Client: The target is an acylphosphatase from Methanosarcinaceae: MTTEETVRAKIFVSGRVQGVGFRRFAKNAAERFGVDCNPINLRDGRVFVLAEGRQESLELLINELRKGPTFAHVEYVDVTFEKALGNVYELS

The starting design is an antibody Fv: VH: EVTLKESGPALVKPTQTLTLTCTFSGFSLSISKLSFGWIRQPPGKALEWLANILLNDEKLYNPSLKNRLTISKDTSKNQVVLTMTNMDPVDTATYYCARIFVDAFDVWGQGTMVTVSS VL: DIQMTQSPSSLSASVGDRVTITCLASEDINEALAWYQQKPGKAPKLLIYAADILESGVPSRFSGSGSGTDYTLTISSLQPEDFATYYCQQSYSDADTFGGGTKVEIK

In silico complex, binder last:
């Protein structure tokens, strides 16, 4: 069954998404869905989220990222899926 | 697959202005949604960053060269353009364009050699 | 302007050796650091971004570590295809800065 297979999602979130608690929001959502996640603020104003987990759980995470926290305005979410590497981590 | 290709003159005389273009090929996105940079490498020397143009149209320039550099996007041609004024023989180098991914350069063009001489 | 001091400038090593390359930033760059591999006549290839995240398709013998001003690229068991020049690059400031490069040669 492919539902047990771990995949990697590279996620770029565009809009007013920095300085609004987005990285904490992403980590909290990932914990709820049982996926590993590493959110990074980019110099261009986007948030990059590297995540690994079951496909269904990643889709739940991505749907939450499209909503964003209360003070965010998410304009666009770009997602690419790949084979998992097993080395997603939080840097803090 | 994303590919980048640099084009421009192979030879430039001192004091002339160099114009380089980087043509992006890929299926998914307009270059207005992507970030790019230019890097050069003199023969046998280290990499030297020149300029970035970010997806929010913010432009960053090497402080040592900022008065000589202009970076822009031409979305109608799917190109990123670098202009460098007042060329000098020390500017002889291979010039690369690259896509910016997570503040790093993940896809590079093959490079184009520019020689500056009389 | 942040300066990157990369060391050593060159090293000789044998296949199977553990190789360590360092970059020292002139100020804290908050892990905004990438590592590149470049073979002669070729464009650089991204190995590691954000100090320690391995790029897709890069062998797991490559790893990055460090924080603050001190960063390290490690090759755990050098392979014949790893003989190349390696560069670090900071992206914390408004100016990207590359290190001077480390040439890894066959002993």
């Amino acid at each position: 069954m492919t539902t047990e297979e771990t995949v990697r999602a590279k996620i770029f979130v565009s809009g007013r998404v920095q300085g609004v608690g987005f990285r904490r929001f992403a980590k909290n959502a990932a914990e709820r869905f049982g996926v590993d996640c590493n959110p990074i603020n980019l110099r261009d104003g986007r948030v990059f989220v590297l995540a690994e987990g079951r496909q269904e759980s990643l889709e739940l995470l991505i749907n939450e990222l499209r909503k964003g926290p209360t003070f965010a305005h998410v304009e666009y979410v770009d997602v690419t899926f790949e084979k998992a590497l097993g080395n997603v981590y939080e840097l803090s | 697959e994303v590919t980048l290709k640099e084009s421009g003159p192979a030879l430039v005389k001192p004091t002339q202005t160099l114009t380089l273009t980087c043509t992006f090929s890929g299926f998914s996105l307009s270059i207005s949604k992507l970030s790019f940079g230019w890097i050069r490498q003199p023969p046998g020397k280290a990499l030297e960053w020149l300029a970035n143009i970010l997806l929010n149209d913010e432009k960053l320039y090497n402080p040592s060269l900022k008065n000589r550099l202009t970076i822009s996007k031409d979305t109608s041609k799917n190109q990123v353009v670098l202009t460098m004024t007042n060329m000098d023989p020390v500017d002889t180098a291979t010039y690369y364009c690259a896509r910016i991914f997570v503040d790093a350069f993940d896809v590079w063009g093959q490079g184009t050699m520019v020689t500056v001489s009389s | 302007d942040i300066q990157m001091t990369q060391s050593p400038s060159s090293l000789s090593a044998s296949v199977g050796d553990r190789v360590t390359i360092t970059c020292l930033a002139s100020e804290d760059i908050n892990e905004a650091l990438a590592w590149y591999q470049q073979k002669p006549g070729k464009a650089p290839k991204l190995l590691i971004y954000a100090a320690d995240i391995l790029e897709s398709g890069v062998p797991s013998r490559f790893s990055g570590s460090g924080s603050g001003t001190d960063y390290t690229l490690t090759i755990s068991s050098l392979q014949p295809e790893d003989f190349a020049t390696y560069y670090c690059q900071q992206s914390y400031s408004d100016a990207d800065t590359f290190g001077g490069g480390t040439k890894v040669e066959i002993k």

How does it sit on the target?

Consultant: Every structure and change in binding here comes from a computational model's assessment of predicted interfaces, not from measurement. Numbering is sequential along each chain; HC and LC mark the antibody's heavy and light chains, and unlabelled residues are the target's.

The Fv gathers around a loop carrying R43 and D44. HC D103 and LC D96 form salt bridges with R43, and the backbones of LC S91 and LC S93 hydrogen-bond to it. HC L54, HC L55 and HC N56 surround D44. On the neighbouring strands, HC F101 and HC V102 cover F12 and F48, while LC Y49 meets F48 and LC I53 meets L50.

Client: The first round pairs HC L54R with HC D103N. What happens?

Consultant: The leucine rests against R43 and D44; the aspartate touches L42 and holds R43 by both charge and backbone. Computed binding goes down sharply, and no reliable pose emerges. Losing a salt bridge and adding positive charge near R43 could each contribute.

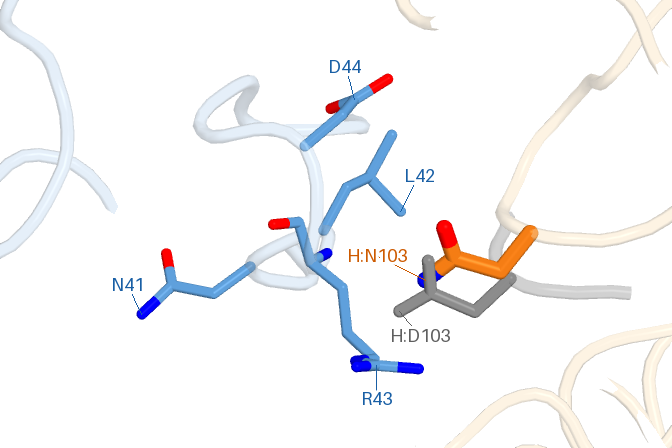
HC D103N with N41, L42, R43 and D44, showing the old side chain in gray, the new in orange and the target in blue. Dashes in these pictures mark polar contacts in a single prediction; the text goes by what most predictions agree on, which may be fewer bonds.

Client: What about LC Y49V, at the framework tyrosine lying against F48?

Consultant: It is expected to reduce affinity greatly. The model cannot place the Fv with confidence. Valine is probably too short to replace the ring's contact with F48.

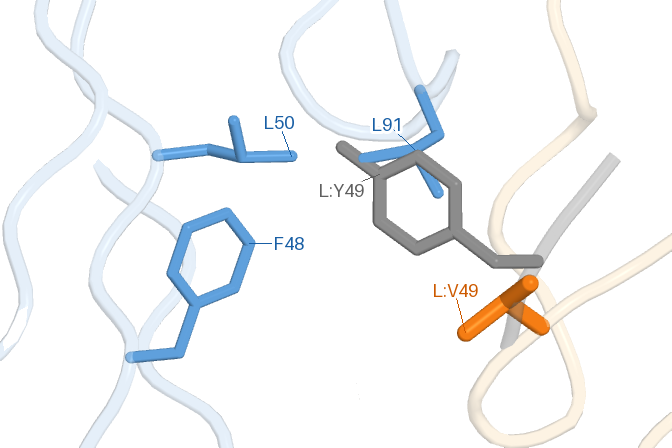
LC Y49V with target F48, L50 and L91.

Client: And LC S91T in CDR-L3, where the backbone bonds to R43?

Consultant: Computed binding is essentially unchanged, so the starting design remains the incumbent. Threonine only grazes R43; perhaps the other contacts to that arginine suffice.

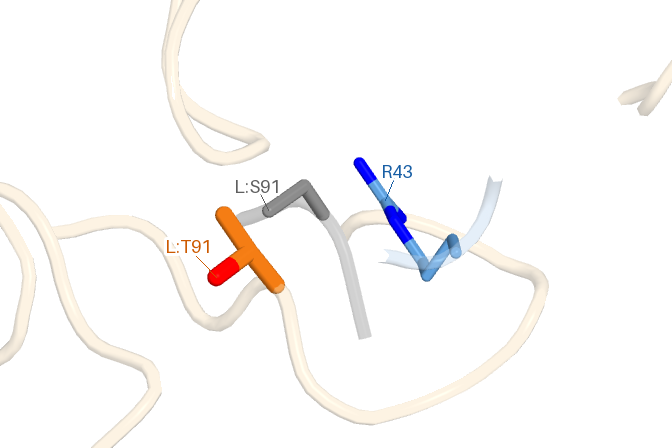
LC S91T beside target R43.

Client: LC A50 in CDR-L2 just brushes I40. How does LC A50L fare?

Consultant: Expected affinity stays about level, and the substitution is not kept. Leucine does settle against I40, but the extra contact brings no evident benefit.

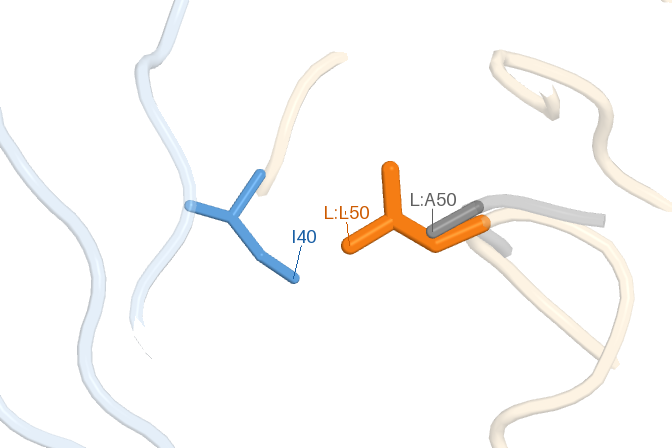
LC A50L beside target I40.

Client: What do LC I53Y and LC S56L do together?

Consultant: In CDR-L2, the isoleucine contacts L50 and the serine skims K10, E82 and L85. The pair is expected to reduce affinity severely, leaving the pose uncertain. Tyrosine may be too bulky beside L50, though neither substitution is tested alone.

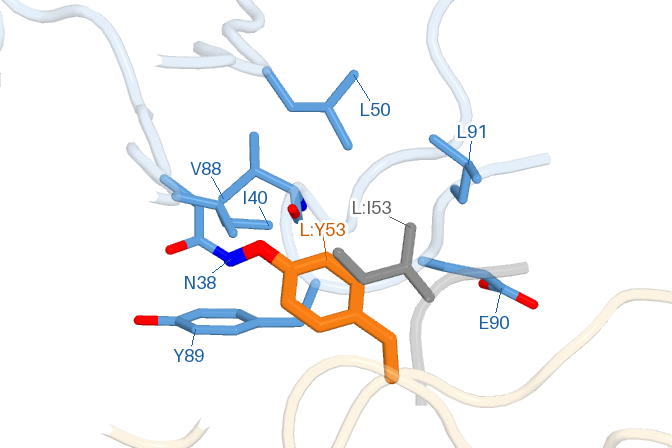
LC I53Y with target N38, I40, L50 and V88 through L91.

Client: How about HC L55D with HC D103Y?

Consultant: The leucine leans on D44 and R46, and the aspartate pairs with R43. Computed binding goes far down, with no dependable pose. Plausibly, one substitution sets like charges together at D44 while the other removes a salt bridge.

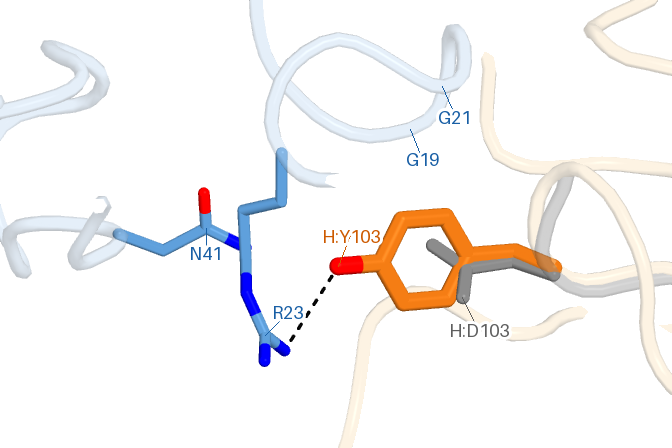
HC D103Y with target G19, G21, R23 and N41, the old binder overlaid on the new pose.

Client: And HC L29Y with HC S35A, both in CDR-H1?

Consultant: The leucine has no persistent target contact, and the serine scarcely reaches D44. Together they are expected to reduce affinity greatly. The pose becomes unreliable, which those sparse contacts do not explain; a disturbed loop shape is one possibility.

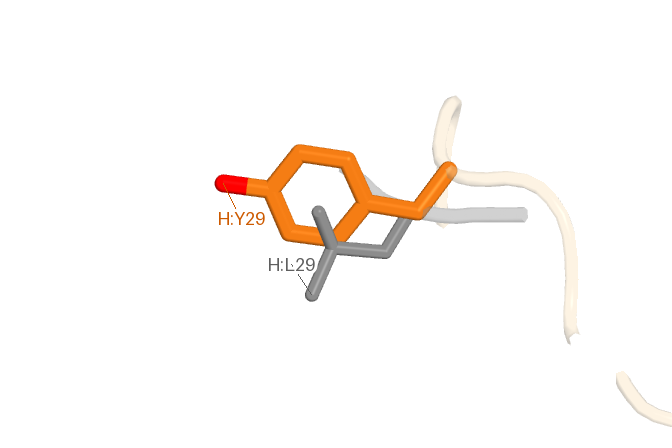
HC L29Y, with the old binder overlaid on the new pose.

Client: What does HC D103R do alone, at the salt bridge to R43?

Consultant: Computed binding goes down steeply, and no trustworthy pose remains. Arginine would face R43 with the same charge. Every variant lacking this aspartate fares badly, suggesting that its negative charge matters.

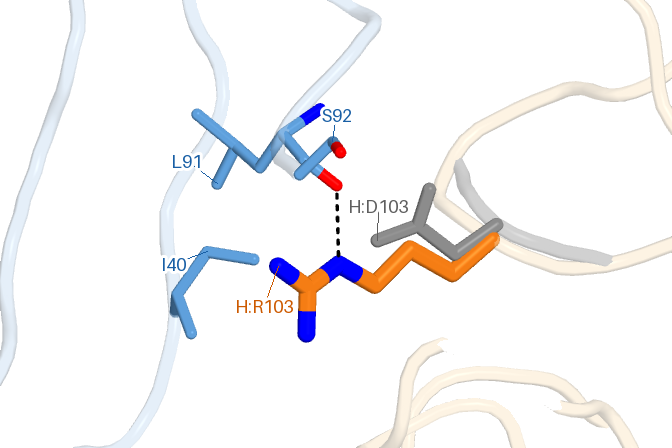
HC D103R with target I40, L91 and S92, the old binder superposed on the new pose.

Client: And HC L55D by itself, replacing the leucine against D44 and R46?

Consultant: That alone is expected to reduce affinity heavily. The placement is again uncertain. Aspartate might have paired with R46, but repulsion from D44 and lost nonpolar packing probably outweigh that.

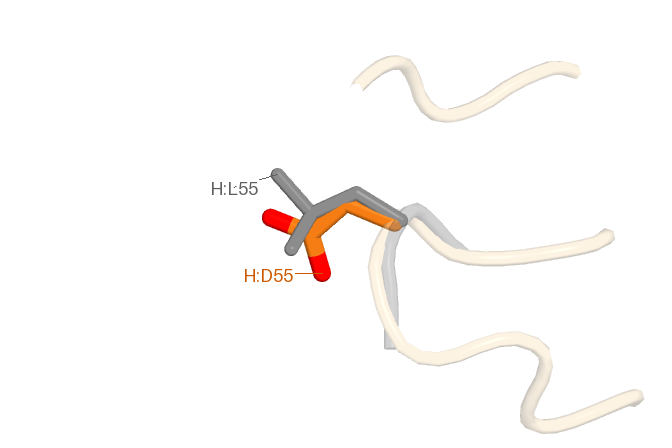
HC L55D, with the old binder superposed on the new pose.

Client: What about HC S35R, where serine lightly touches D44?

Consultant: Computed binding goes down by a wide margin, without a convincing pose. Although its charge complements D44, arginine may simply lack room here.

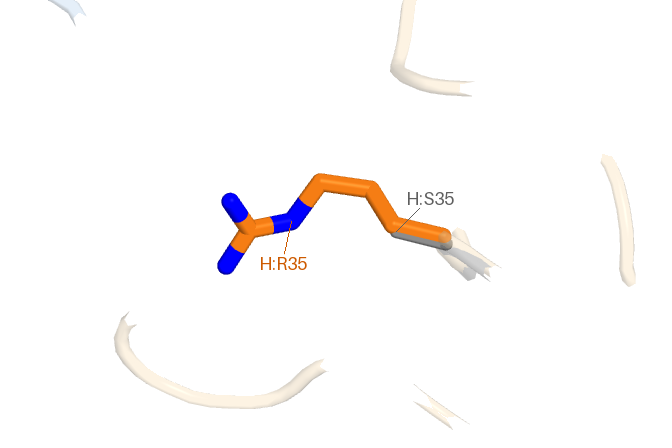
HC S35R, with the old binder laid over the new pose.

Client: HC E58 in CDR-H2 makes glancing contact with R43. What follows from HC E58R?

Consultant: It is expected to enhance affinity greatly, and this variant becomes the incumbent. The new arginine hydrogen-bonds to the backbone of R43. Its long side chain can donate a bond to a carbonyl oxygen, as glutamate cannot, which may explain the gain even beside a positive residue.

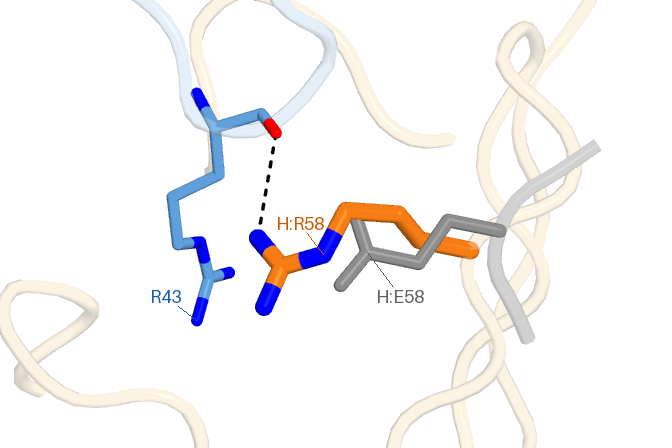
HC E58R beside target R43.

Client: Next door, HC D57 has no stable target contact. What does HC D57G do?

Consultant: Computed binding goes up, so it joins HC E58R in the incumbent. Glycine makes no lasting contact either, so the contacts offer no explanation. It might let the loop adopt a more favorable turn.

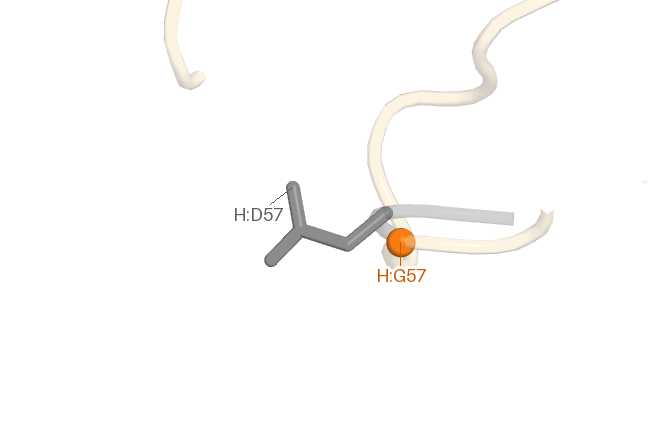
HC D57G, with no target residue near enough to draw.

Client: How does LC S91E compare, at the position whose backbone bonds to R43?

Consultant: It is expected to reduce affinity relative to the incumbent and is dropped. The backbone bond survives, but no salt bridge appears. With HC D103 and LC D96 already pairing with R43, another acid may pay for shedding water without gaining a partner.

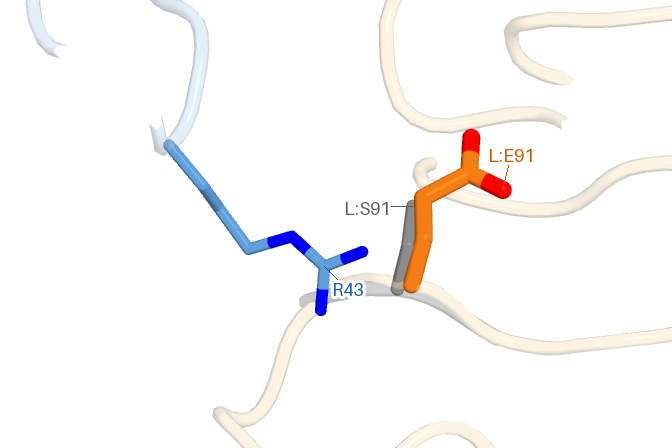
LC S91E beside target R43.

Client: And HC F101Y combined with LC S91N?

Consultant: In the incumbent, the phenylalanine lies against K10 and F12, and the serine has its backbone bond to R43. Computed binding goes up, and both substitutions are carried forward. The new residues keep the same contacts, so the cause is unclear and neither earns the credit alone.

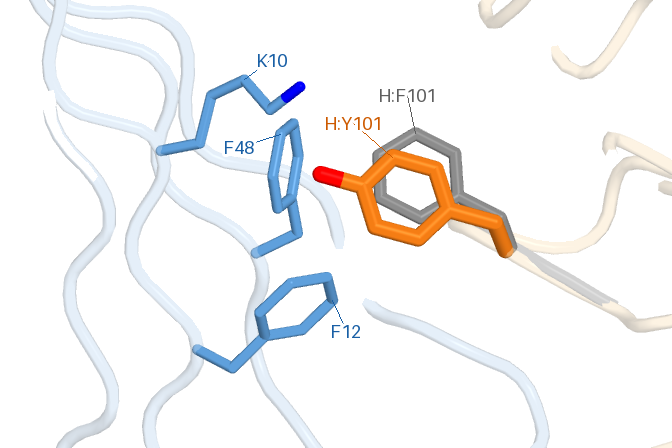
HC F101Y with target K10, F12 and F48.

Client: What happens with HC V102I and LC S56T?

Consultant: The valine nestles among F12, L42 and F48, and the serine now hydrogen-bonds to E82. The pair is expected to reduce affinity, so the incumbent stands. Isoleucine loses L42, and threonine merely skims K10 and E82. HC L55 also loses R46, and LC Y49 loses F48. Either added methyl group could be upsetting a close fit.

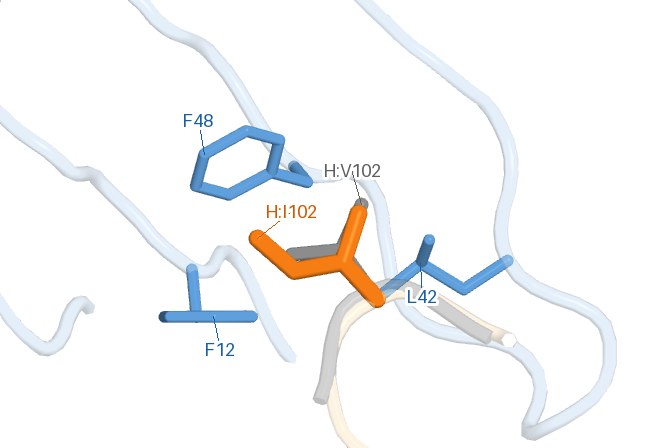
HC V102I with target F12, L42 and F48.

Client: What about HC L54E, at the leucine resting on R43 and D44?

Consultant: Computed binding goes down, and leucine stays. Glutamate sits near the like-charged D44, and the pose shifts, probably through repulsion. HC L55 leaves D44 and R46, and HC N56 loses its bond to the D44 backbone. HC Y101, HC V102 and LC Y49 gain contact with target L91, apparently without compensating.

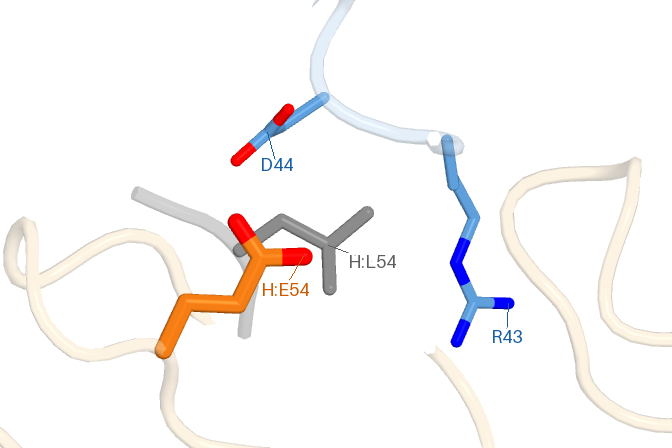
HC L54E with target R43 and D44.

Client: And LC Y49K with LC D52F?

Consultant: The tyrosine contacts F48, and the aspartate lies against Y89. This combination is expected to reduce affinity and is not adopted. Lysine finds no consistent partner, phenylalanine touches Y89 and E90, and LC S56 loses its bond to E82. Losing the ring against F48 is a plausible cause, consistent with LC Y49V, but this round does not isolate it.

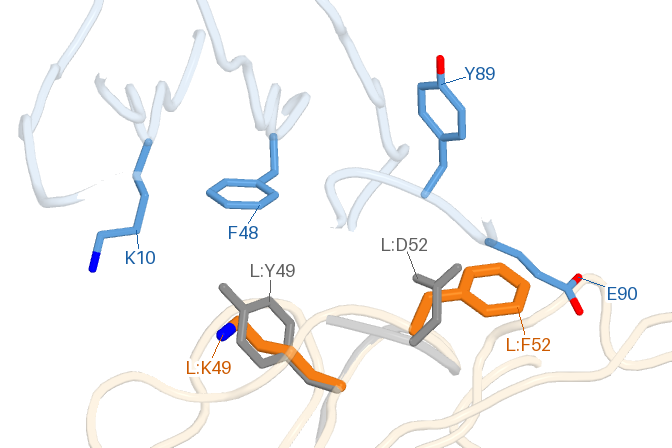
LC D52F and LC Y49K with target K10, F48, Y89 and E90.

Client: Which design comes out best overall?

Consultant: The incumbent carrying HC E58R, HC D57G, HC F101Y and LC S91N, with a confidently predicted interface and computed binding far above the start's.

Its sequence is: VH: EVTLKESGPALVKPTQTLTLTCTFSGFSLSISKLSFGWIRQPPGKALEWLANILLNGRKLYNPSLKNRLTISKDTSKNQVVLTMTNMDPVDTATYYCARIYVDAFDVWGQGTMVTVSS VL: DIQMTQSPSSLSASVGDRVTITCLASEDINEALAWYQQKPGKAPKLLIYAADILESGVPSRFSGSGSGTDYTLTISSLQPEDFATYYCQQNYSDADTFGGGTKVEIK

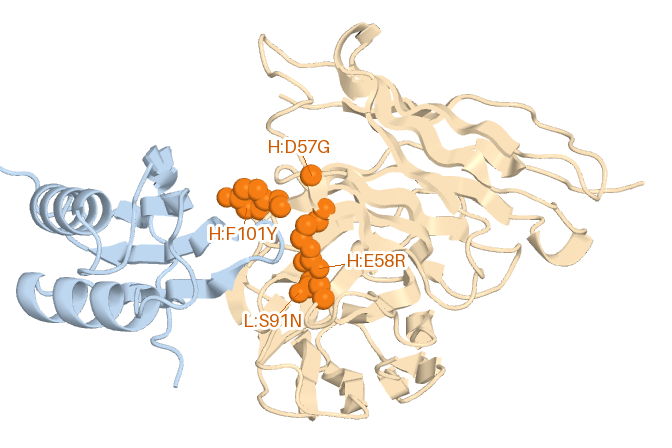
The final complex, with the target pale blue, the binder pale orange and side chains that differ from the start as orange spheres.

Client: So what does this target want from a binder?

Consultant: The predictions favor enclosing R43 with aspartates at HC 103 and LC 96, backbone hydrogen bonds from LC 91 and LC 93, and an arginine at HC 58 reaching its backbone. Around D44, they favor leucines at HC 54 and HC 55 and a hydrogen-bonding asparagine at HC 56, followed by glycine at HC 57.

Over the strands, they prefer aromatic rings at HC 101 and LC 49, a compact valine at HC 102 and isoleucine at LC 53, with serine at LC 56 bonding to E82. Apart from LC 49, those preferences rest only on paired substitutions.

They argue against acids at HC 54 or HC 55, glutamate at LC 91, arginine at HC 35, and giving up either the charge of HC D103 or the ring of LC Y49. Extra contact alone, as with leucine at LC 50, need not enhance predicted affinity.